Interviewer: How does a small helical binder grip a surface where oily side chains lie among charged groups and exposed backbone? That is the problem posed by our target, a dinitrogenase iron-molybdenum cofactor biosynthesis domain-containing protein from a Chloroflexota bacterium.

The target sequence is: MTELSEKKLIAVGVNLDGHIWEEHLGMAPQFYIYDLTGRLLEKRPNPYGANVKGSKHHGNPKLIVELLPECGVFIARAMGKAGQLKDLGINPVITQAPDPDAAVKRFLGNG

The starting minibinder, 66 residues long, is: SEEEEEEELAALTRVFFNLAQFIQSLGELGRKAAKKSPEAAKDFREIVRALRKVLRKLLAEILKMS

Predicted complex (target, then binder):
Amino acid sequence: MTELSEKKLIAVGVNLDGHIWEEHLGMAPQFYIYDLTGRLLEKRPNPYGANVKGSKHHGNPKLIVELLPECGVFIARAMGKAGQLKDLGINPVITQAPDPDAAVKRFLGNG
Amino acid sequence: SEEEEEEELAALTRVFFNLAQFIQSLGELGRKAAKKSPEAAKDFREIVRALRKVLRKLLAEILKMS
Repeated sequence: MTELSEKKLIAVGVNLDGHIWEEHLGMAPQFYIYDLTGRLLEKRPNPYGANVKGSKHHGNPKLIVELLPECGVFIARAMGKAGQLKDLGINPVITQAPDPDAAVKRFLGNG
Repeated sequence: SEEEEEEELAALTRVFFNLAQFIQSLGELGRKAAKKSPEAAKDFREIVRALRKVLRKLLAEILKMS
């Protein structure tokens, strides 16, 4: 069973307070995972996040893709290696939305 | 077959994601154009609005298949 054919969900980099993470996506404390209806399915901790002791500046996009195998879109305020994400089959999306729900709605064409 | 339906849905979802990202890029170009020409900005807004209608229709079809 391969998860690569199932990249149908949307991930958003999020701070612990529920606002969009303001820095590089790979350092976000957690990811909110949404389906195509805009429903939040999961809040997934990032072991590479800025809030984790001993975890610093892990910019390897492969590790984030492996953490989020069901997601085909990564939404963030900032990304350092958007081209590498595209090479890995991910659509990298930069948002100015104030919160993750708004970011997803805007991306899906509803805002 | 179930496997064929999943592959078709995945392909359509990928097309949807690419289109959504393309529309966002057009919006950014339109904002940059507004600094130089109000008429160019208007054209970009009209194009983006039309493409968003197509995007929403594509999403509706994908959700029917899900």

Designer: It has to cover the nonpolar surface while finding partners for the polar groups it takes out of water. Every structure here is a model of the two proteins together, and every binding outcome is a prediction rather than a measurement. Each candidate is built on and compared with the baseline, the best design so far.

Interviewer: What comes of changing binder leucine 63 to isoleucine, in helix 2?

Designer: Predicted affinity decreases sharply. Leu63 rests against target Thr37, and with isoleucine the binder cannot be placed reliably. The two side chains are equally large and oily, so shape may be the issue: isoleucine branches next to the backbone and suits a helix less well.

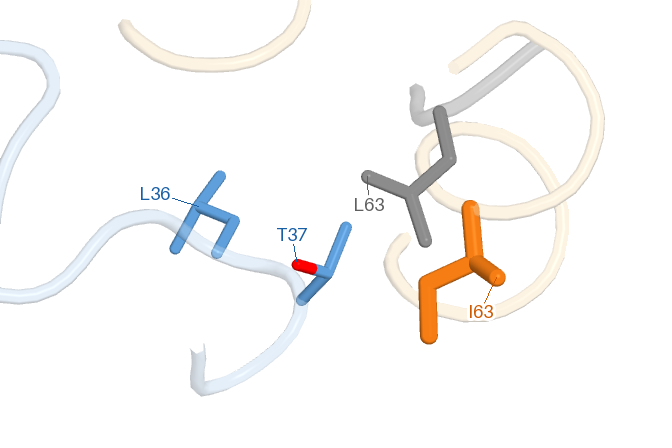
Leucine 63 to isoleucine, with the old side chain in gray, the new one in orange, and target Leu36 and Thr37 in blue. Each close-up shows one of several predicted models, with close polar atoms joined by dashes; the discussion ignores those that don't recur across predictions.

Interviewer: And phenylalanine 17 to leucine, in helix 1?

Designer: Computed binding goes down. Phe17 nestles among target Lys8, Ile10, Leu36, Gly72, Val73 and Phe107, a mostly nonpolar patch. The candidate has no dependable binding geometry, perhaps because leucine cannot cover what the broad ring does.

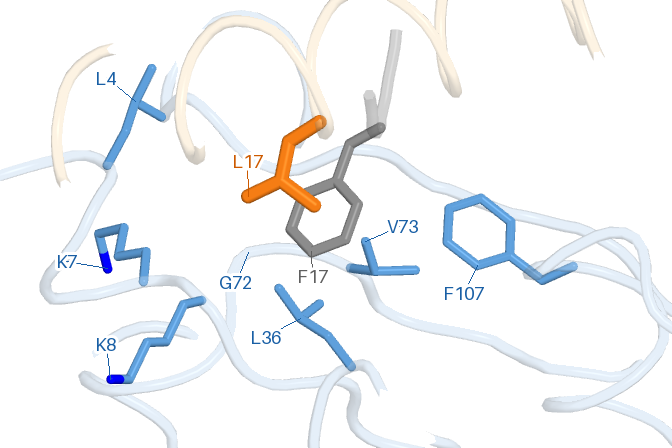
Phenylalanine 17 to leucine, with target Lys8, Leu36, Val73 and Phe107.

Interviewer: What about phenylalanine 17 to alanine with leucine 55 to arginine?

Designer: That pair is expected to reduce affinity, and its placement is uncertain. Alanine removes the ring, while arginine adds charge where Leu55, in helix 2, only grazes target Phe107, Leu108 and Gly109. Either could contribute.

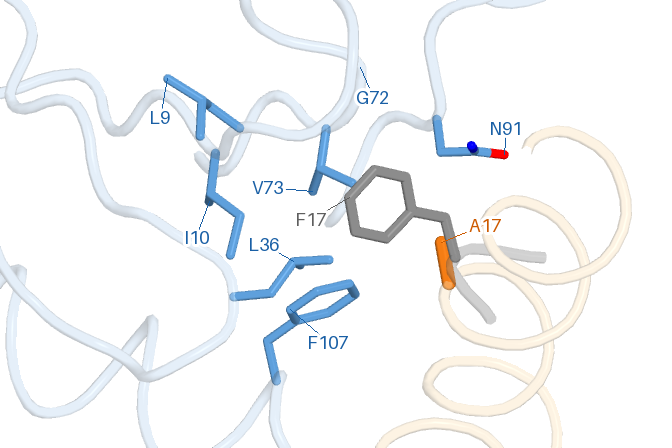
Phenylalanine 17 to alanine, with target Ile10, Leu36, Val73 and Phe107.

Interviewer: Suppose we combine phenylalanine 16 to lysine with leucine 63 to isoleucine.

Designer: Computed binding goes down steeply, with no trustworthy complex. Phe16 lies against target Leu108, an unlikely partner for a charged group. But the isoleucine is very costly alone, so lysine's share is unknown.

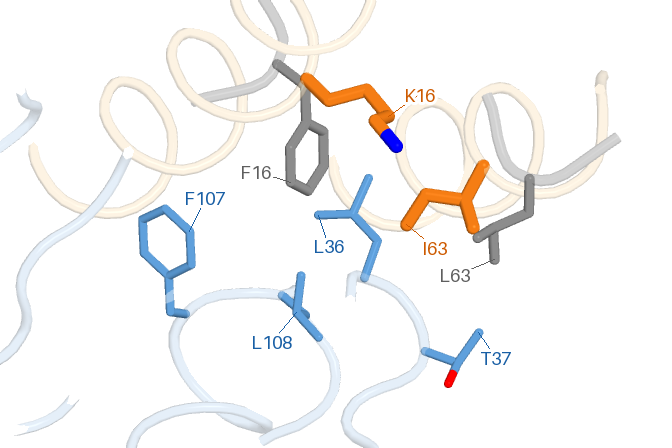
Leucine 63 to isoleucine and phenylalanine 16 to lysine, overlaid on the earlier pose, with target Leu36, Thr37, Phe107 and Leu108.

Interviewer: How does phenylalanine 17 to isoleucine fare alongside leucine 63 to serine?

Designer: There is a large decrease in predicted affinity, and no clear docking arrangement. Both side chains shrink, which plausibly loosens packing at the nonpolar patch and at target Thr37 together.

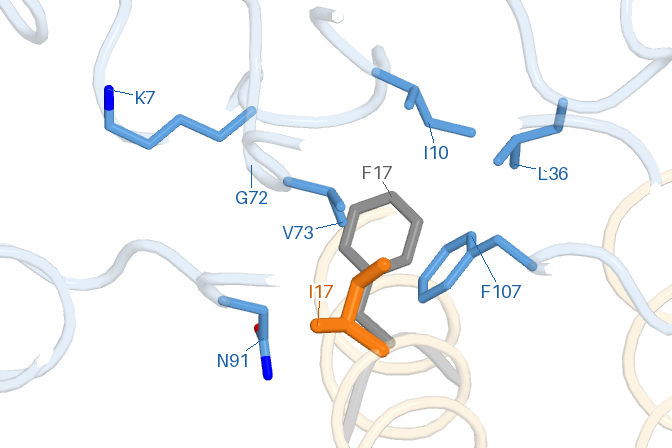
Phenylalanine 17 to isoleucine, overlaid on the earlier pose, with target Ile10, Leu36, Val73 and Phe107.

Interviewer: And phenylalanine 17 to serine with leucine 59 to phenylalanine?

Designer: Predicted affinity again decreases greatly. Small, polar serine replaces the ring, and a bulkier group replaces Leu59, which touches target Leu36. The new contacts are unresolved, but a ring on helix 2 apparently does not make up for the one lost from helix 1.

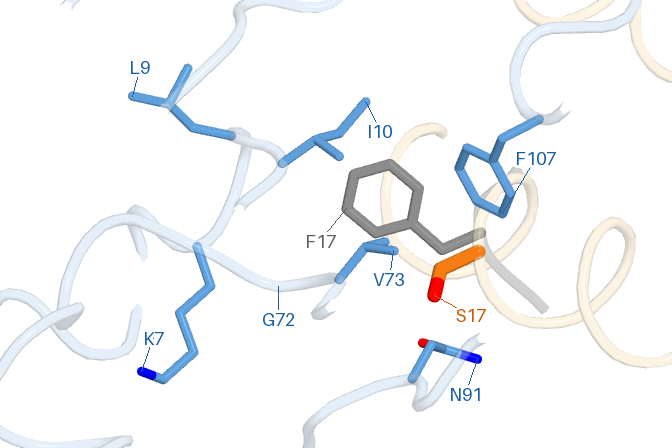
Phenylalanine 17 to serine, overlaid on the earlier pose, with target Ile10, Gly72, Val73 and Phe107.

Interviewer: Take alanine 20 to leucine with glutamine 24 to valine.

Designer: These are expected to reduce affinity substantially, and the binder finds no convincing position. Ala20 sits against target Phe107, where leucine may be too big. Gln24 hydrogen-bonds to the backbone of target Ile94, which valine's side chain cannot do.

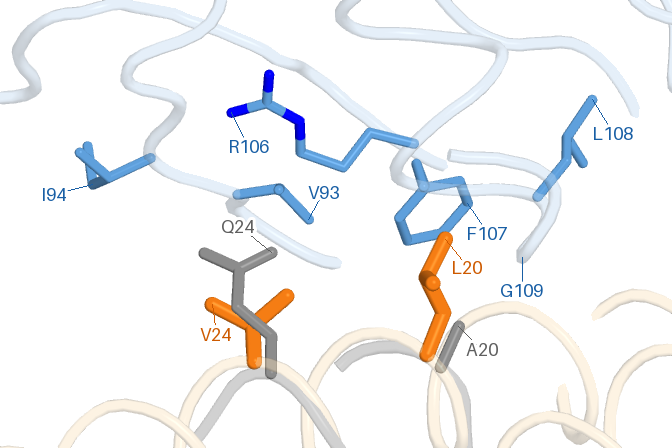
Alanine 20 to leucine and glutamine 24 to valine, overlaid on the earlier pose, with target Val93, Ile94, Arg106 and Phe107.

Interviewer: What follows from glutamate 6 to isoleucine plus phenylalanine 17 to tyrosine?

Designer: Computed binding goes down. Isoleucine removes a negative charge near the target's own Glu6, while tyrosine adds a hydroxyl to the ring. Burying that hydroxyl could be costly, but the geometry is unreliable and the two effects cannot be separated.

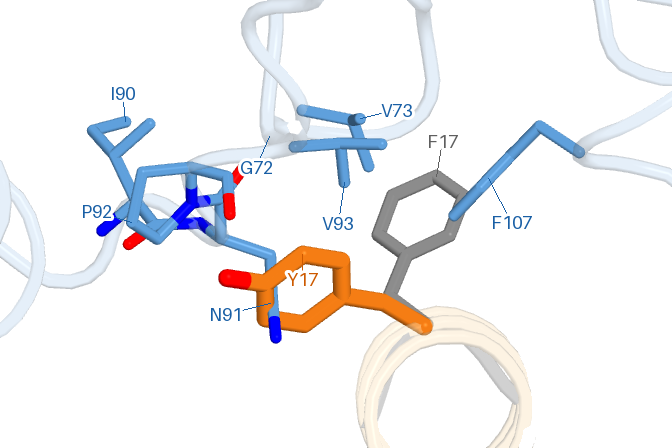
Phenylalanine 17 to tyrosine, overlaid on the earlier pose, with target Gly72, Val73, Asn91 and Phe107.

Interviewer: What about arginine 14 to lysine, in helix 1?

Designer: Predicted affinity increases, and this candidate replaces the starting design as the baseline. Both residues are positive and neither holds a steady contact with the target here, so the contacts do not explain the gain.

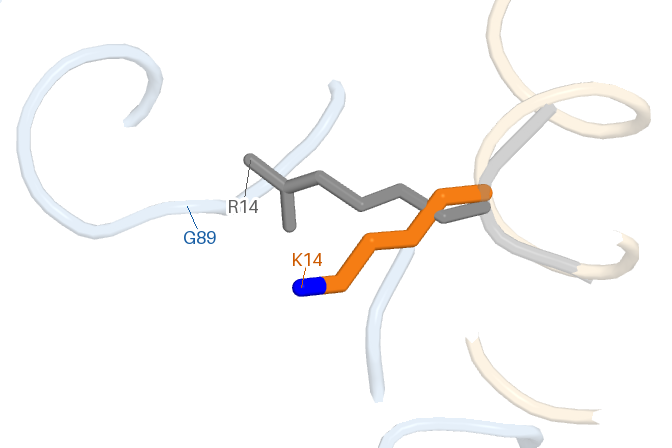
Arginine 14 to lysine, with target Gly89.

Interviewer: And glutamate 6 to valine?

Designer: It is expected to reduce affinity. The like-charge pairing with target Glu6 disappears, valine finds no lasting partner, and binder Arg52 gains packing against target Gly109. None of that accounts for the loss. Removing an apparent repulsion need not help.

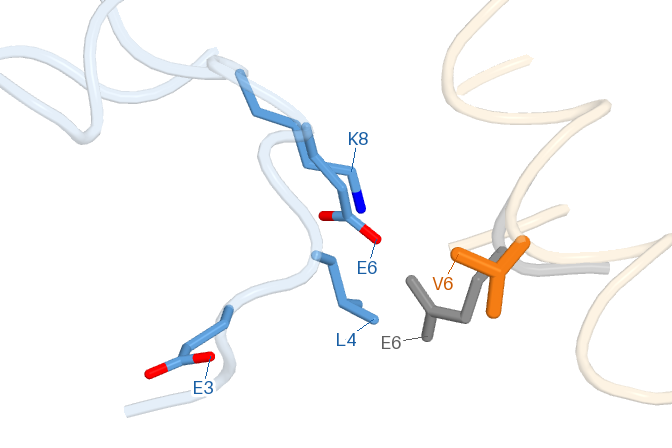
Glutamate 6 to valine, with target Glu3, Leu4, Glu6 and Lys8.

Interviewer: How about alanine 10 to threonine with leucine 63 to methionine?

Designer: Computed binding goes down a long way, leaving the new contacts undefined. In the baseline, Ala10 meets target Ser5 and Leu63 meets target Thr37. Branched threonine or longer methionine might disturb those fits.

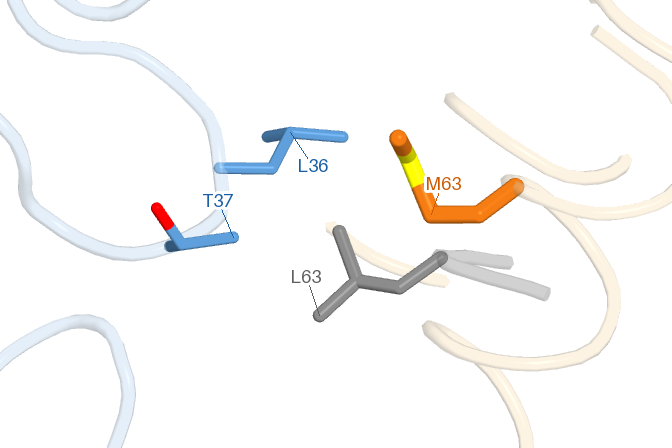
Leucine 63 to methionine, with target Leu36 and Thr37.

Interviewer: Consider glutamate 6 to arginine with alanine 20 to leucine.

Designer: Predicted affinity decreases heavily, and no reliable complex emerges. Arginine could in principle attract target Glu6, but leucine may crowd target Phe107. Both candidates carrying Leu20 fare very poorly, though neither isolates it.

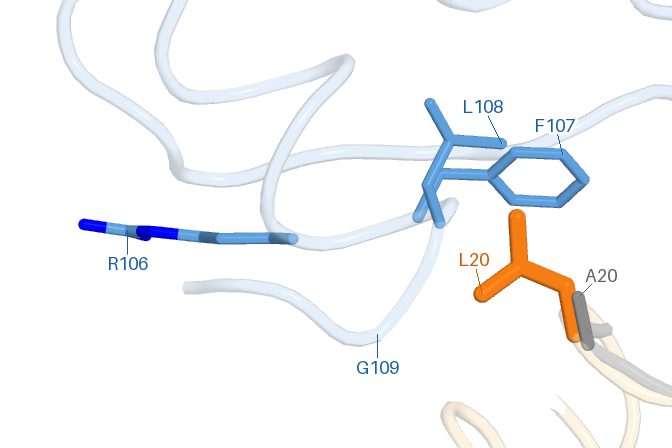
Alanine 20 to leucine, overlaid on the earlier pose, with target Arg106, Phe107, Leu108 and Gly109.

Interviewer: What happens with glutamine 21 to glutamate and glutamine 24 to glutamate?

Designer: Together they are expected to enhance affinity greatly, and both join Lys14 in the baseline. Glu21 keeps the glutamine's hydrogen bond to target Asn91 and its packing against Val93, loses the bond to the Pro92 backbone, and gains a salt bridge with target Lys86. Glu24 gives up the bond to the target's Ile94 backbone and lies against its Val93 and Arg106.

Elsewhere, binder Phe17 now touches target Asn91, binder Arg52 bonds to the target's Arg106 backbone, and binder Arg56 leans on target Gly109. Glutamate adds negative charge with little change in size, which probably suits this positive part of the target, but the credit belongs to the pair.

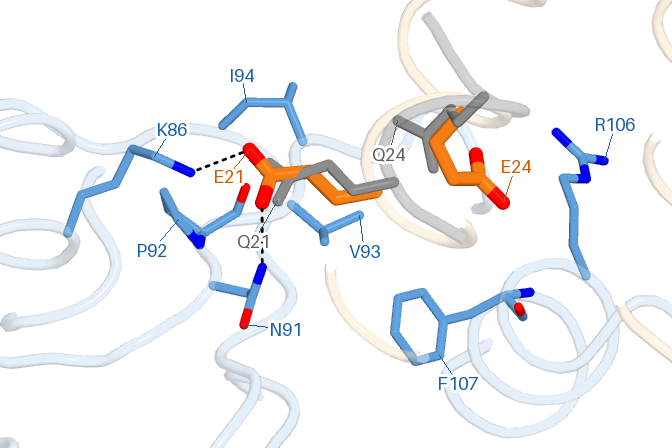
Glutamines 21 and 24 to glutamate, with target Lys86, Asn91, Val93 and Arg106.

Interviewer: In helix 2, what about arginine 56 to asparagine with leucine 59 to methionine?

Designer: Computed binding goes down sharply. Arg56 both touches target Gly109 and hydrogen-bonds to its backbone, while Leu59 now rests on target Leu108. Asparagine may be too short and methionine too flexible, although the candidate's placement is too uncertain to tell.

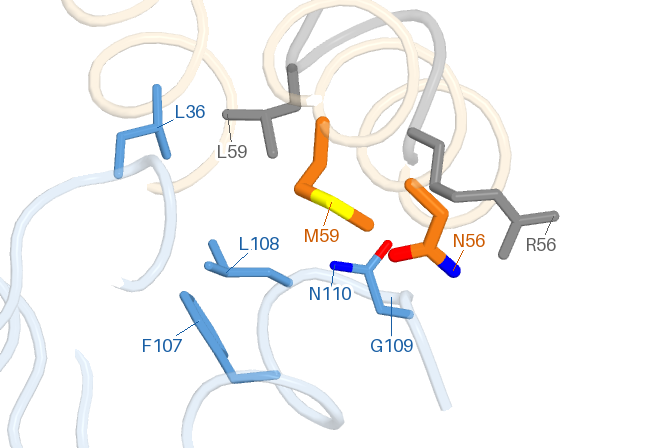
Leucine 59 to methionine and arginine 56 to asparagine, with target Leu36, Leu108 and Gly109.

Interviewer: And threonine 13 to isoleucine with arginine 52 to lysine?

Designer: Computed binding goes up, so both enter the baseline. Thr13 only brushes target Leu36, whereas Ile13 settles against both Leu36 and Lys8. Lys52 keeps the arginine's hydrogen bond to the target's Gly111 backbone but loses its contacts with Arg106 and Gly109. Added nonpolar packing at position 13 is a plausible cause, though neither substitution appears alone.

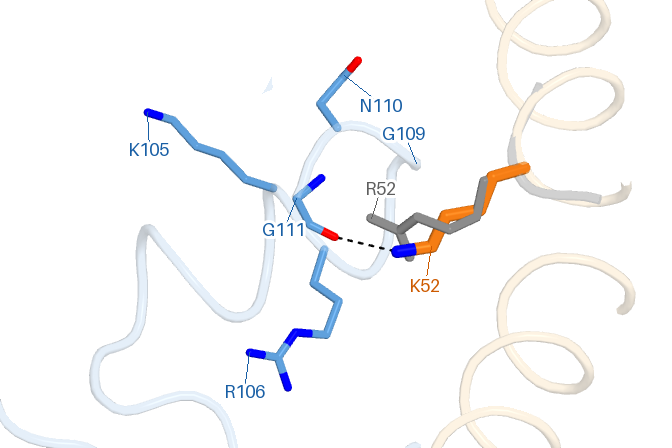
Arginine 52 to lysine, with target Arg106, Gly109 and Gly111.

Interviewer: What do lysine 14 to phenylalanine and arginine 31 to glutamine do?

Designer: They bring a large decrease in predicted affinity. In this baseline, Lys14 hydrogen-bonds to target Asn91 and the backbone of Gly89, and phenylalanine makes no stable contact in its place. Gln31 removes a positive charge near target Arg106, and binder Phe17 gains contact with target Ile10. Those changes look harmless, so the lost hydrogen bonds are the likelier cause.

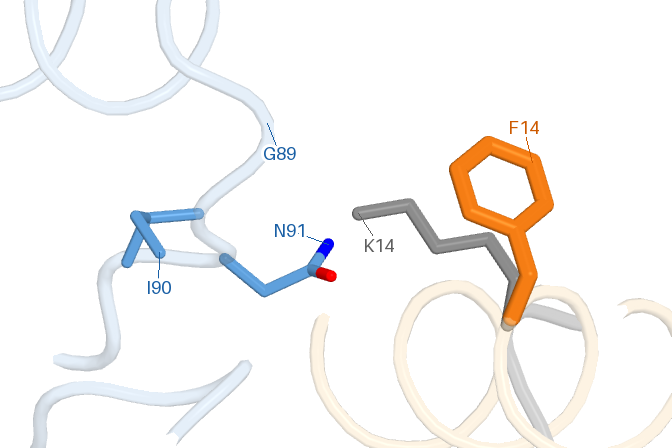
Lysine 14 to phenylalanine, with target Gly89, Ile90 and Asn91.

Interviewer: How about glutamate 24 to glutamine with alanine 50 to proline?

Designer: Predicted affinity decreases. Gln24 still touches target Val93 but loses the glutamate's packing against Arg106 and a hydrogen bond to the Phe107 backbone. Binder Lys52 loses its bond to target Gly111, and binder Arg31 is no longer close to target Arg106. Neither residue at position 50 steadily engages the target, yet proline can distort a helix, so either substitution may be responsible.

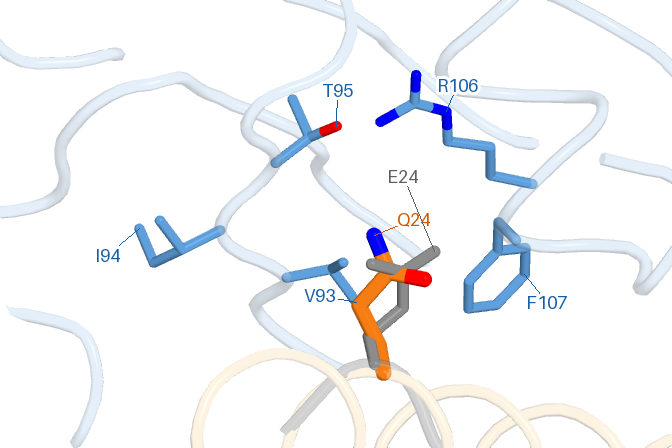
Glutamate 24 to glutamine, with target Val93, Arg106 and Phe107.

Interviewer: And alanine 40 to isoleucine with leucine 55 to arginine?

Designer: The combination is expected to reduce affinity. Position 40 has no persistent target contact either way. Arg55 turns leucine's glancing touch into a hydrogen bond to the target's Phe107 backbone, and binder Phe17 gains a backbone hydrogen bond with target Asn91. However, binder Lys14 loses its bonds to target Gly89 and Asn91, and binder Glu21 loses its own to Asn91. That polar network may be worth more than the new bonds.

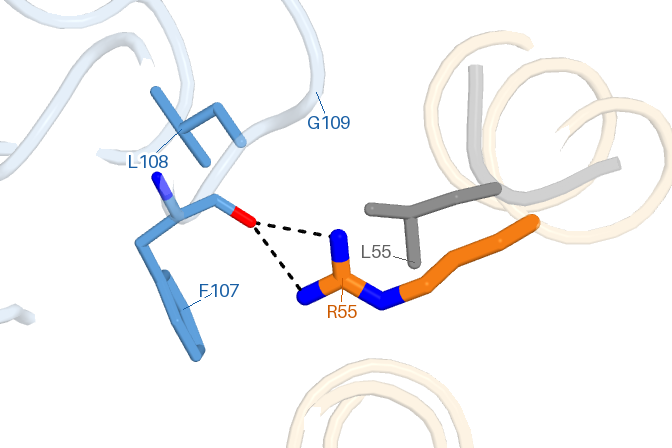
Leucine 55 to arginine, with target Phe107, Leu108 and Gly109.

Interviewer: Which design comes out best overall?

Designer: The one carrying threonine 13 to isoleucine, arginine 14 to lysine, glutamines 21 and 24 to glutamate, and arginine 52 to lysine. Its predicted affinity is far above the starting design's, and its interface is modelled with confidence.

Its sequence is: SEEEEEEELAALIKVFFNLAEFIESLGELGRKAAKKSPEAAKDFREIVRALKKVLRKLLAEILKMS

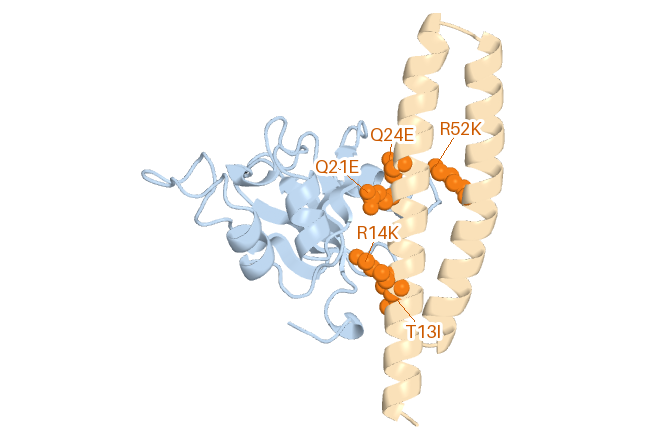
The whole final complex, with the target in pale blue, the binder in pale orange, and side chains that differ from the start as orange spheres.

Interviewer: So what does this target want from a binder?

Designer: The predictions favor a nonpolar center on helix 1. Binder Phe17 covers the patch around target Leu36, Val73 and Phe107, flanked by Ile13 on target Lys8 and Leu36, Phe16 on target Leu108, and small Ala20 on target Phe107.

Around that center they favor polar partners: Lys14, Asn18 and Glu21 bonding to target Asn91, with Glu21 also pairing with target Lys86 and Glu24 lying beside target Arg106. On helix 2, the long side chains of Lys52 and Arg56 reach the target backbone at Gly111 and Gly109, while Leu59 and Leu63 cover target Leu108 and Thr37.

The clearest substitutions to avoid, because each appears alone, are leucine at binder position 17, isoleucine at 63 and valine at 6. Paired substitutions also argue, less directly, against other replacements for Phe17 or Leu63, bulk at 20, an aromatic ring at 14, a short side chain at 56, proline within helix 2, and any new contact that costs the hydrogen bonds around target Asn91.